# Mutational Analysis of a Nanobody Interface on a Bacillota Imine Deaminase

## The starting complex

The target was a reactive intermediate/imine deaminase from Bacillota, a member of a family that clears reactive enamine and imine intermediates of metabolism. The binder was a nanobody of 122 residues, and both chains are numbered sequentially from the first residue shown.

Target sequence: MSLKVLNTEKAPGAIGPYSQGIQAGNLIFTSGQLPLNPTTGELTSDIRSATKQSLENVKNILESAGSSMDKIVKTLIFLKDMNDFAEMNEVYGSYFPTNPPARSAVQVARLPKDAIIEIEAIALV

Starting binder sequence: QVQLQESGGGLVQAGGSLRLSCAASGSDFNFVKMGWYRQAPGKEREFVATIELDGKPNYADSVKGRFTISRDNAKNTVYLQMNSLKPEDTAVYYCAVWVPDDEDPDYADIYWGQGTQVTVSS

Predicted starting complex, target first:
Amino acid sequence: MSLKVLNTEKAPGAIGPYSQGIQAGNLIFTSGQLPLNPTTGELTSDIRSATKQSLENVKNILESAGSSMDKIVKTLIFLKDMNDFAEMNEVYGSYFPTNPPARSAVQVARLPKDAIIEIEAIALV
Amino acid sequence: QVQLQESGGGLVQAGGSLRLSCAASGSDFNFVKMGWYRQAPGKEREFVATIELDGKPNYADSVKGRFTISRDNAKNTVYLQMNSLKPEDTAVYYCAVWVPDDEDPDYADIYWGQGTQVTVSS
Repeated sequence: MSLKVLNTEKAPGAIGPYSQGIQAGNLIFTSGQLPLNPTTGELTSDIRSATKQSLENVKNILESAGSSMDKIVKTLIFLKDMNDFAEMNEVYGSYFPTNPPARSAVQVARLPKDAIIEIEAIALV
Repeated sequence: QVQLQESGGGLVQAGGSLRLSCAASGSDFNFVKMGWYRQAPGKEREFVATIELDGKPNYADSVKGRFTISRDNAKNTVYLQMNSLKPEDTAVYYCAVWVPDDEDPDYADIYWGQGTQVTVSS
């Protein structure tokens, strides 16, 4: 099984000891995506906009490897506040109109940069 | 507070060259990545080139082979050598630097320069 490190300027850069994404054979694993704008560095704090930004960052990582959002098989969603679930879910659902991926969603004590959401994905190539 | 000073922009004929520079200063910052973005009127800011602390460059497809990014770590300065310029390269060019966040150093804060105009006439 070959490993390919994914790195795109269309998603927030990985400057710590992690990769933005990894392709392992037929599978792509993204790092957890905070709602950071990759161009401005702004962290979005409104849950609807934050969900969109995190998913766009996931999308851009997948597309850099020739994959797409409809090839996602698993997502994991970390929320600062589970009361945001319904609003998050409306935006999230718009990205998966057919055959949505397997999913876990959990509330956490704190996310990096005090973000309100973090999303990671596993996708087919 | 990071301060960025761009220079080297101007008007040039198609096929010509320009060299942009950007000096970064401020308190004790580690500039793990430096780079250039550009914004043409009515368009979103787009990636041009970045260079990591170890000198590894990345380029947008539209500039590969024509632009060369470099950095001088002793001077905290990033350069963009732009050759074979085309009218579609006309834009305001913004210097950017990435600094590890104080609380969450696996993530970067991004600081931007004021921009320098590059105009390529046909």

All structures and all changes in binding described here were computed with a structure prediction model; nothing was measured in the laboratory.

In the starting model, the binder sat on a surface built mostly from target loops. From CDR1, binder Lys33 formed a salt bridge with target Glu9, and Val32 lay against target Ile15. From CDR2, Thr50 hydrogen-bonded to Glu9. CDR3 supplied most of the remaining contacts. Its Pro100 and Ala108 met Ile15, Asp106 lay against Gly16 and Tyr18, and Tyr107 covered Leu34, Leu36, Pro112 and Lys113. Three CDR3 acids, Asp101, Asp104 and Asp109, faced the basic target residues Arg110 and Lys113. Ile110 rested on Gly41, while framework residues Tyr37 and Trp112 touched Thr39.

## Around Glu9 and Ile15

The first variant combined Lys33Leu in CDR1 with Pro100Ala in CDR3. It was predicted to be a severely impaired binder, and the parent sequence was retained. Lys33 had paired with Glu9 and Pro100 had covered Ile15; in the variant, neither new residue could be placed reliably against the target. Leucine cannot offer the positive charge that Glu9 attracts, which probably contributed, although the two mutations were not separated.

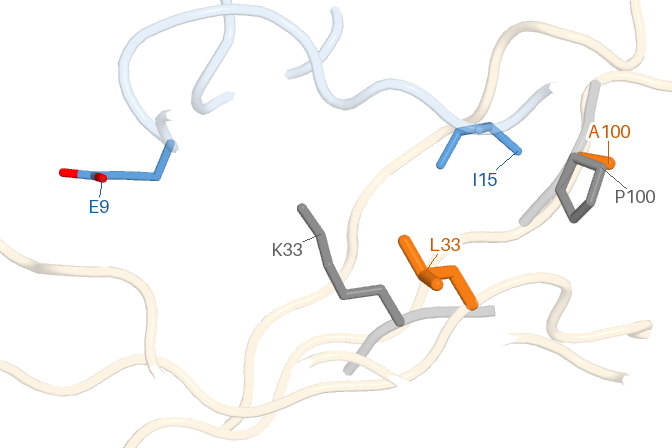
Close-up of Lys33Leu and Pro100Ala with target residues Glu9 and Ile15; the old side chains are gray, the new ones orange and the target's residues blue. Each close-up shows one of several predicted models, with close polar atoms joined by dashes; a bond that most other predictions lack is treated as absent in the text.

The second variant carried Lys33His, Ala108Phe and Ile110His. With the parent sequence as the baseline, this combination was predicted to lower affinity for the target greatly, and it was not carried forward. The parent contacts were the Lys33 salt bridge to Glu9, Ala108 against Ile15 and Ile110 against Gly41. No dependable placement replaced them. Phenylalanine is much larger than alanine and may have been too bulky beside Ile15, but the share of each mutation remained unknown.

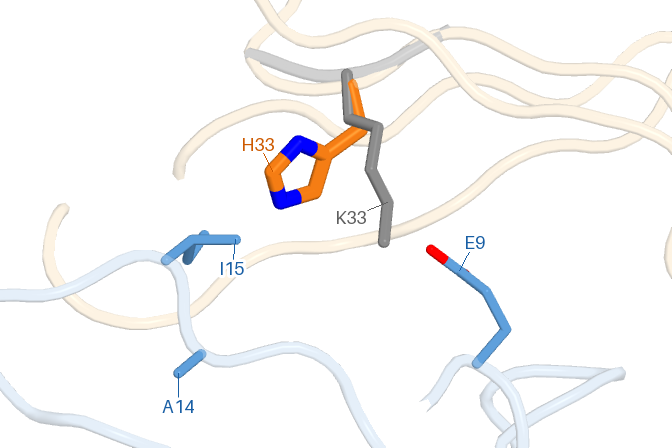
Close-up of Lys33His, with the variant laid onto the earlier design's pose, near target residues Glu9, Ala14 and Ile15.

The third variant paired Pro57Thr with Asn58Ser, both in CDR2. This form of the binder was predicted to grip the target about as tightly as the parent sequence, which stayed in place. Residue 57 had no lasting target contact before or after. Asn58 had only grazed target Asn7 and Glu9, and Ser58 made no stable contact, so there was probably little to lose. Elsewhere, binder Glu103 gained a salt bridge with target Arg110.

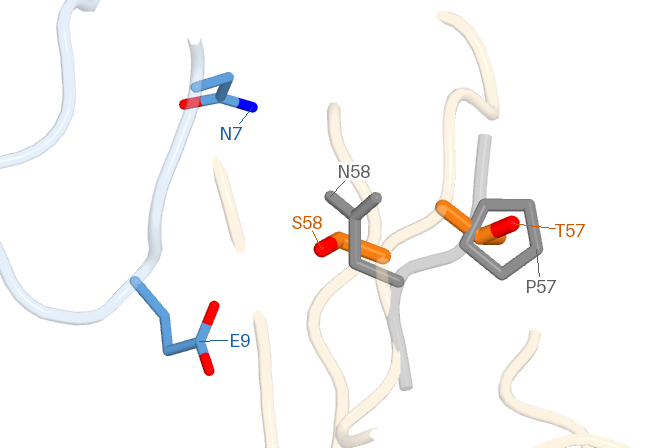
Close-up of Pro57Thr and Asn58Ser with target residues Asn7 and Glu9.

The fourth variant held a single CDR3 mutation, Asp106Tyr. The thing to know about it was that it was predicted to weaken the interaction with the target greatly, and the parent sequence was kept. Asp106 had lain against Gly16 and Tyr18, whereas Tyr106 had no trustworthy position there. The likeliest reason is size: tyrosine is far larger than aspartate and may not have fitted the same space.

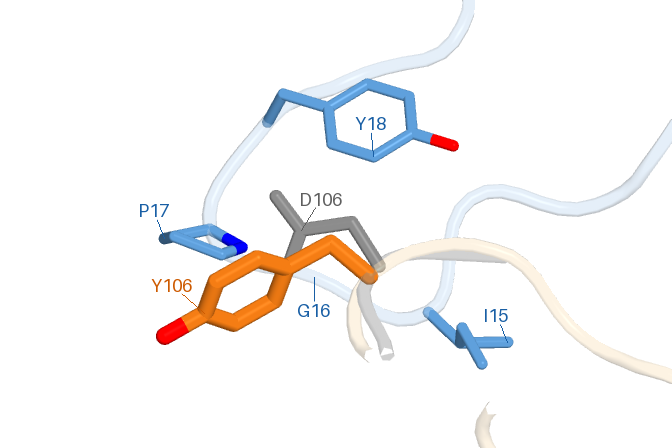
Close-up of Asp106Tyr with target residues Ile15, Gly16, Pro17 and Tyr18.

## The CDR2 face

The next variant carried Glu52Tyr in CDR2. Here the mutation raised predicted binding, and the variant became the new parent sequence. Glu52 had made only slight contact with target Asn7. Tyr52 reached Asn7, Glu9, Gly13 and Ala14, though each touch was light. Replacing an acid near the acidic Glu9 with a larger, uncharged aromatic plausibly accounts for the gain.

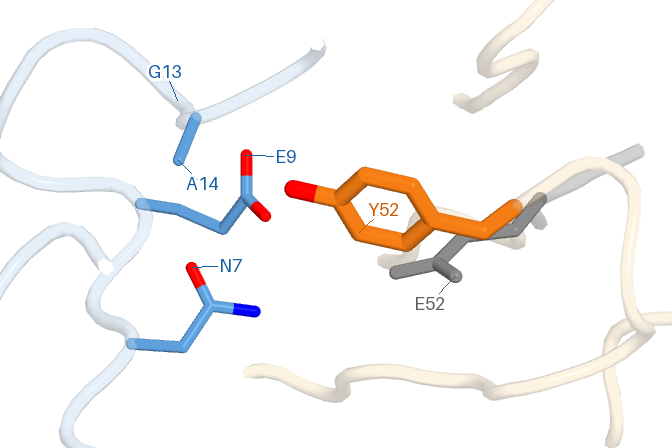
Close-up of Glu52Tyr with target residues Asn7, Glu9, Gly13 and Ala14.

Asn58Ser was then made alone in this Tyr52 background. It seemed that the variant would bind the target about as strongly as the parent sequence, so it was not carried forward. Asn58 now hydrogen-bonded to Glu9, and Ser58 retained only a faint contact with that residue. The modelled hydrogen bond therefore appeared to add little to the predicted affinity.

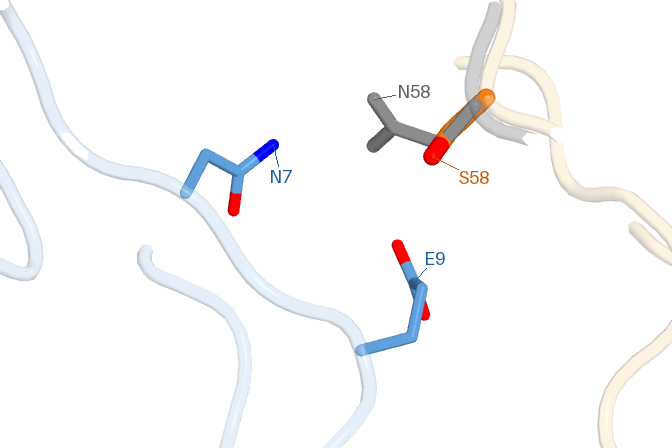
Close-up of Asn58Ser with target residues Asn7 and Glu9.

The following variant joined Tyr52Gln in CDR2 to Asp106His in CDR3. It was predicted to be a severely impaired binder, and the parent sequence stood. The light contacts of Tyr52 and the packing of Asp106 on Gly16 and Tyr18 were both replaced by side chains without a dependable pose. Glutamine lacks tyrosine's aromatic surface and histidine lacks aspartate's negative charge, but the model did not show which loss mattered more.

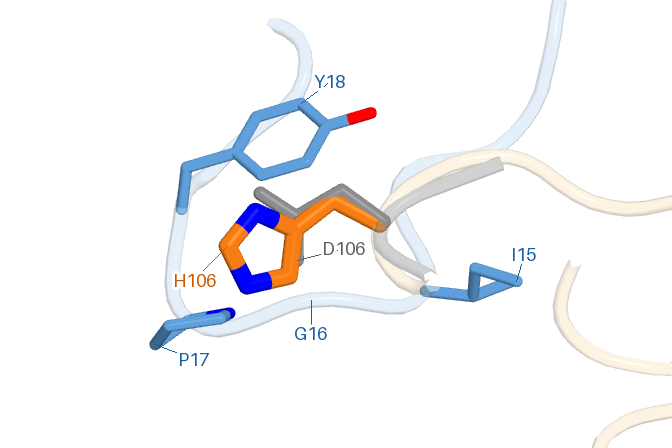
Close-up of Asp106His with target residues Ile15, Gly16, Pro17 and Tyr18.

Asp28Gly in CDR1 was next combined with Asn58Ser. With the parent sequence as the baseline, the pair was predicted to keep affinity for the target essentially unchanged, and it was not adopted. Residue 28 lacked a steady target contact in either form. At position 58, the hydrogen bond to Glu9 again gave way to a glancing touch, in keeping with the earlier result for serine there.

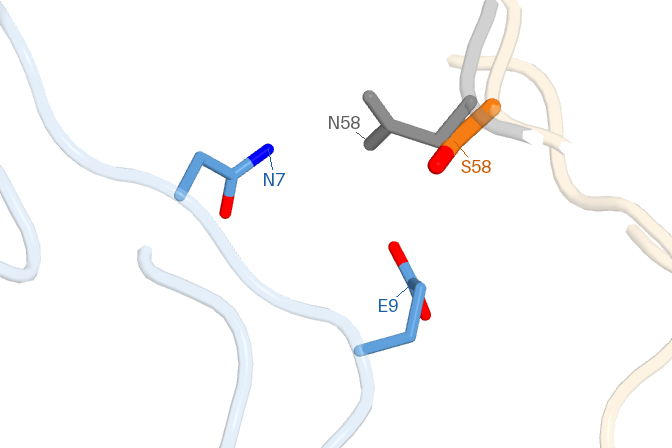
Close-up of Asn58Ser with target residues Asn7 and Glu9.

## The centre of CDR3 and its neighbours

The next variant brought together Thr50Ser in CDR2 with Asp104Arg and Asp106Tyr in CDR3. This form was predicted to grip the target far less tightly, and the parent sequence was retained. Thr50 had hydrogen-bonded to and packed against Glu9. Asp104 had formed a salt bridge with Arg110, lain against Pro112 and Lys113, and hydrogen-bonded through its side chain to the backbone of Lys113. None of the three replacements was confidently placed. Arg104 would put a positive charge among basic target residues, a likely penalty, but Asp106Tyr alone had already been predicted to be very damaging.

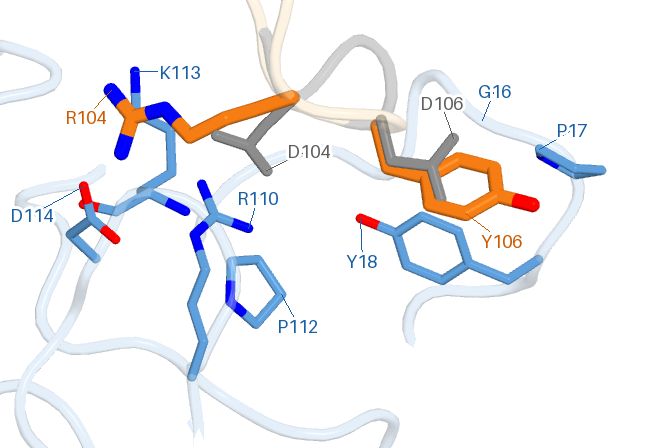
Close-up of Asp104Arg and Asp106Tyr, with the variant laid onto the earlier design's pose, near target residues Gly16, Pro17, Tyr18, Arg110, Pro112, Lys113 and Asp114.

Tyr52Leu, Asn58Ala and Tyr107Phe were then tested together. The thing to know about this set was that it was predicted to weaken the interaction with the target, and the parent sequence remained. Leu52 lost the light contacts of Tyr52, and Ala58 kept only a slight touch on Glu9 in place of a hydrogen bond. Phe107 still covered Leu34, Leu36, Pro112 and Lys113, as expected of a similar aromatic ring. The contacts thus point towards CDR2 as the source of the loss, without proving it.

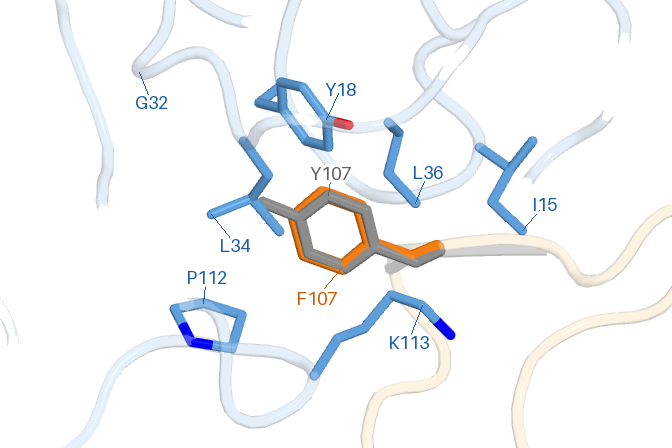
Close-up of Tyr107Phe with target residues Ile15, Tyr18, Gly32, Leu34, Leu36, Pro112 and Lys113.

Another triple variant carried Val32Glu in CDR1, Thr50Arg in CDR2 and Asp106Asn in CDR3. Here the combination lowered predicted binding greatly, and it was set aside. Val32 had rested on Ile15, Thr50 had engaged Glu9, and Asp106 had met Gly16 and Tyr18; all three replacements lacked a reliable pose. Glu32 would place a charge against the hydrophobic Ile15, a plausible cost, but no single mutation could be held responsible.

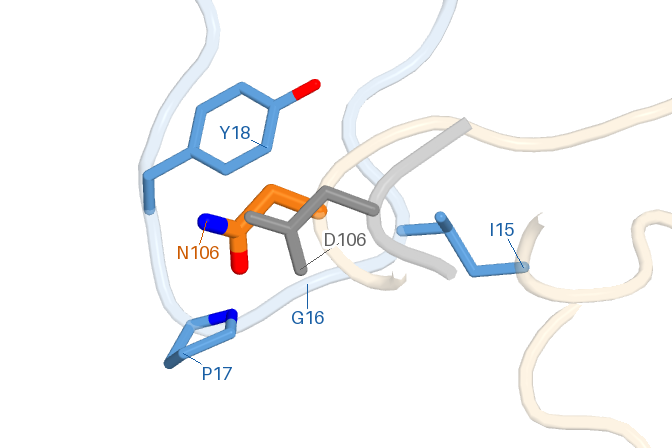
Close-up of Asp106Asn with target residues Ile15, Gly16, Pro17 and Tyr18.

## The CDR3 flanks and the CDR1 edge

Asp28Gly returned alongside Asp109Asn in CDR3. It seemed that this variant would bind the target about as strongly as the parent sequence, which was kept. Position 28 again made no steady contact. Asp109 had formed a salt bridge with Lys113, while the uncharged Asn109 merely brushed it. The other acids near Lys113, Asp101 and Asp104, may have made up for the loss.

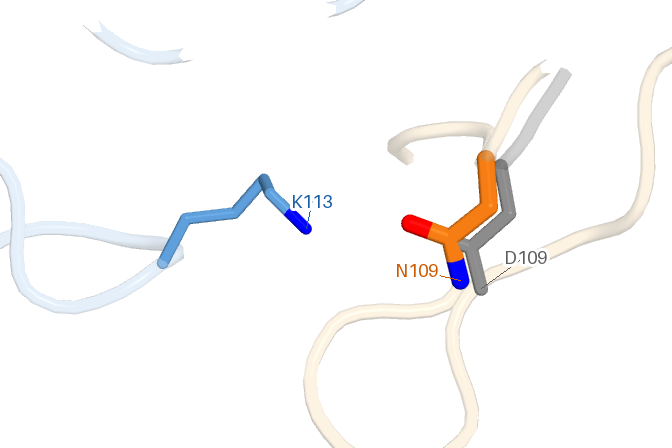
Close-up of Asp109Asn with target residue Lys113.

The next variant carried Glu103Arg alone. It was predicted to be an equivalent binder and was not carried forward. Glu103 had no steady contact in the parent model. Arg103 formed a salt bridge with target Asp114 but also lay against Arg110, which has the same charge. Attraction to one residue and repulsion from the other may have largely cancelled.

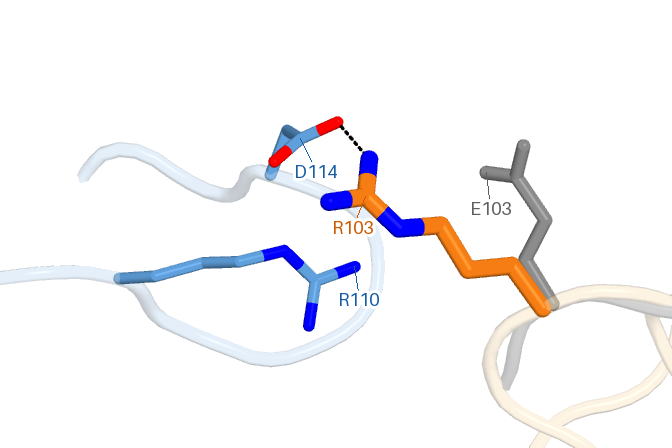
Close-up of Glu103Arg with target residues Arg110 and Asp114.

Glu103Arg was then combined with Phe29Val in CDR1 and Ile110Gln in CDR3. With the parent sequence as the baseline, the combination was predicted to raise affinity for the target, and it became the new parent sequence. Residue 29 had no steady contact in either form, and Arg103 behaved as before. Ile110 had only packed on Gly41; the polar side chain of Gln110 kept that packing and added hydrogen bonds to the backbone of Thr39 and Gly41. Those bonds offer a plausible reason for the gain, though the mutations had not been separated in this variant.

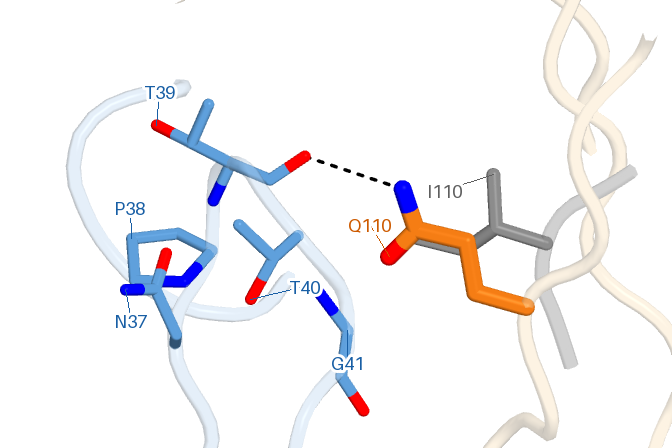
Close-up of Ile110Gln with target residues Asn37, Pro38, Thr39, Thr40 and Gly41.

Asn30Ile in CDR1 was next paired with Asn58Ser. This form was predicted to grip the target more tightly, and it replaced the parent sequence. Residue 30 made no steady target contact before or after. Ser58 still packed on Glu9 but lost the hydrogen bond of Asn58. The contacts therefore do not explain the improvement, and it cannot be assigned to either mutation.

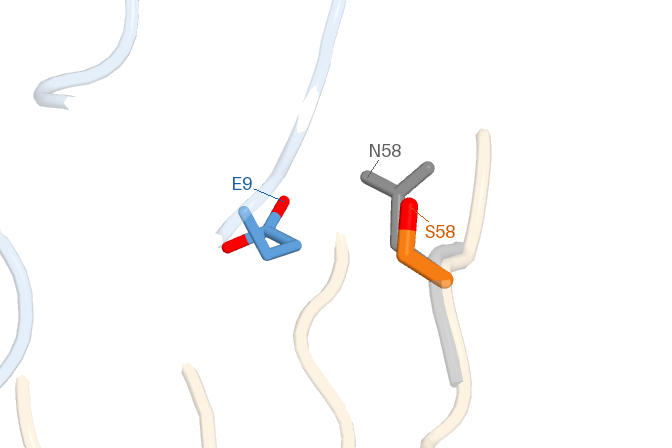
Close-up of Asn58Ser with target residue Glu9.

Gln110Ile restored the original isoleucine at position 110 in this new background. The thing to know about it was that it was predicted to weaken the interaction with the target, so the parent sequence was unchanged. Ile110 still packed on Gly41 but lost the side-chain hydrogen bonds to the backbone of Thr39 and Gly41, which isoleucine cannot make. As a single mutation, it supported a favourable role for Gln110 in this background.

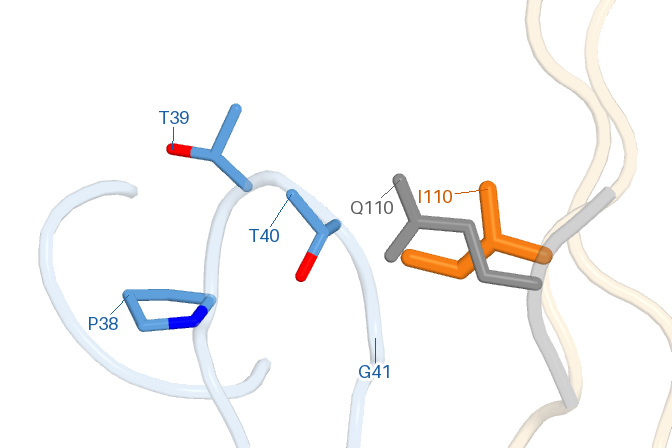
Close-up of Gln110Ile with target residues Pro38, Thr39, Thr40 and Gly41.

## The final design

The overall best design was the parent sequence of that last comparison. It carried Phe29Val, Asn30Ile, Glu52Tyr, Asn58Ser, Glu103Arg and Ile110Gln, and was predicted to bind far better than the starting design, with moderate confidence in the modelled interface.

Final binder sequence: QVQLQESGGGLVQAGGSLRLSCAASGSDVIFVKMGWYRQAPGKEREFVATIYLDGKPSYADSVKGRFTISRDNAKNTVYLQMNSLKPEDTAVYYCAVWVPDDRDPDYADQYWGQGTQVTVSS

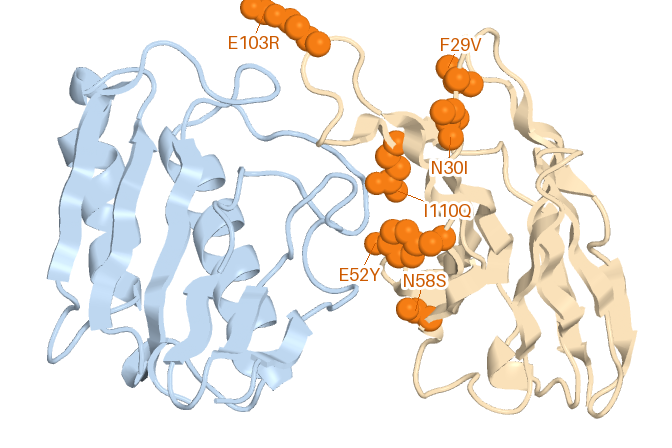
The whole final complex, with the target in pale blue, the binder in pale orange and the side chains that differ from the start shown as orange spheres.

## What this target wants from a binder

The predictions favor a positive charge facing Glu9. Lys33 supplied it, and both variants that replaced it were predicted to be much weaker, though each carried other mutations. Thr50 also engaged Glu9, and no variant that changed it held a reliable pose, again only in combinations. Position 52 favored tyrosine over glutamate; glutamine and leucine appeared only in weaker combinations. Position 58 tolerated serine.

Near Ile15, the modelled contacts came from Val32, Pro100 and Ala108, which suggests small or medium nonpolar side chains. Asp106, beside Gly16, is best kept: tyrosine alone was predicted to be very harmful, while histidine and asparagine were tested only alongside other changes.

Against Arg110 and Lys113, the predictions favor acids, especially Asp104. Asp109 appeared less critical, since asparagine was tolerated there, and Asp101 was never varied. Arg103 can reach Asp114, but was neutral by itself. An aromatic residue at 107 suits Leu34, Pro112 and Lys113, and phenylalanine preserved those contacts. At 110, a side chain able to hydrogen-bond to the backbone of Thr39 and Gly41 was favored, with glutamine the best supported choice.

The changes to avoid are loss of Lys33, added bulk at 106 and, more tentatively, positive charge at 104 or a charged side chain against Ile15.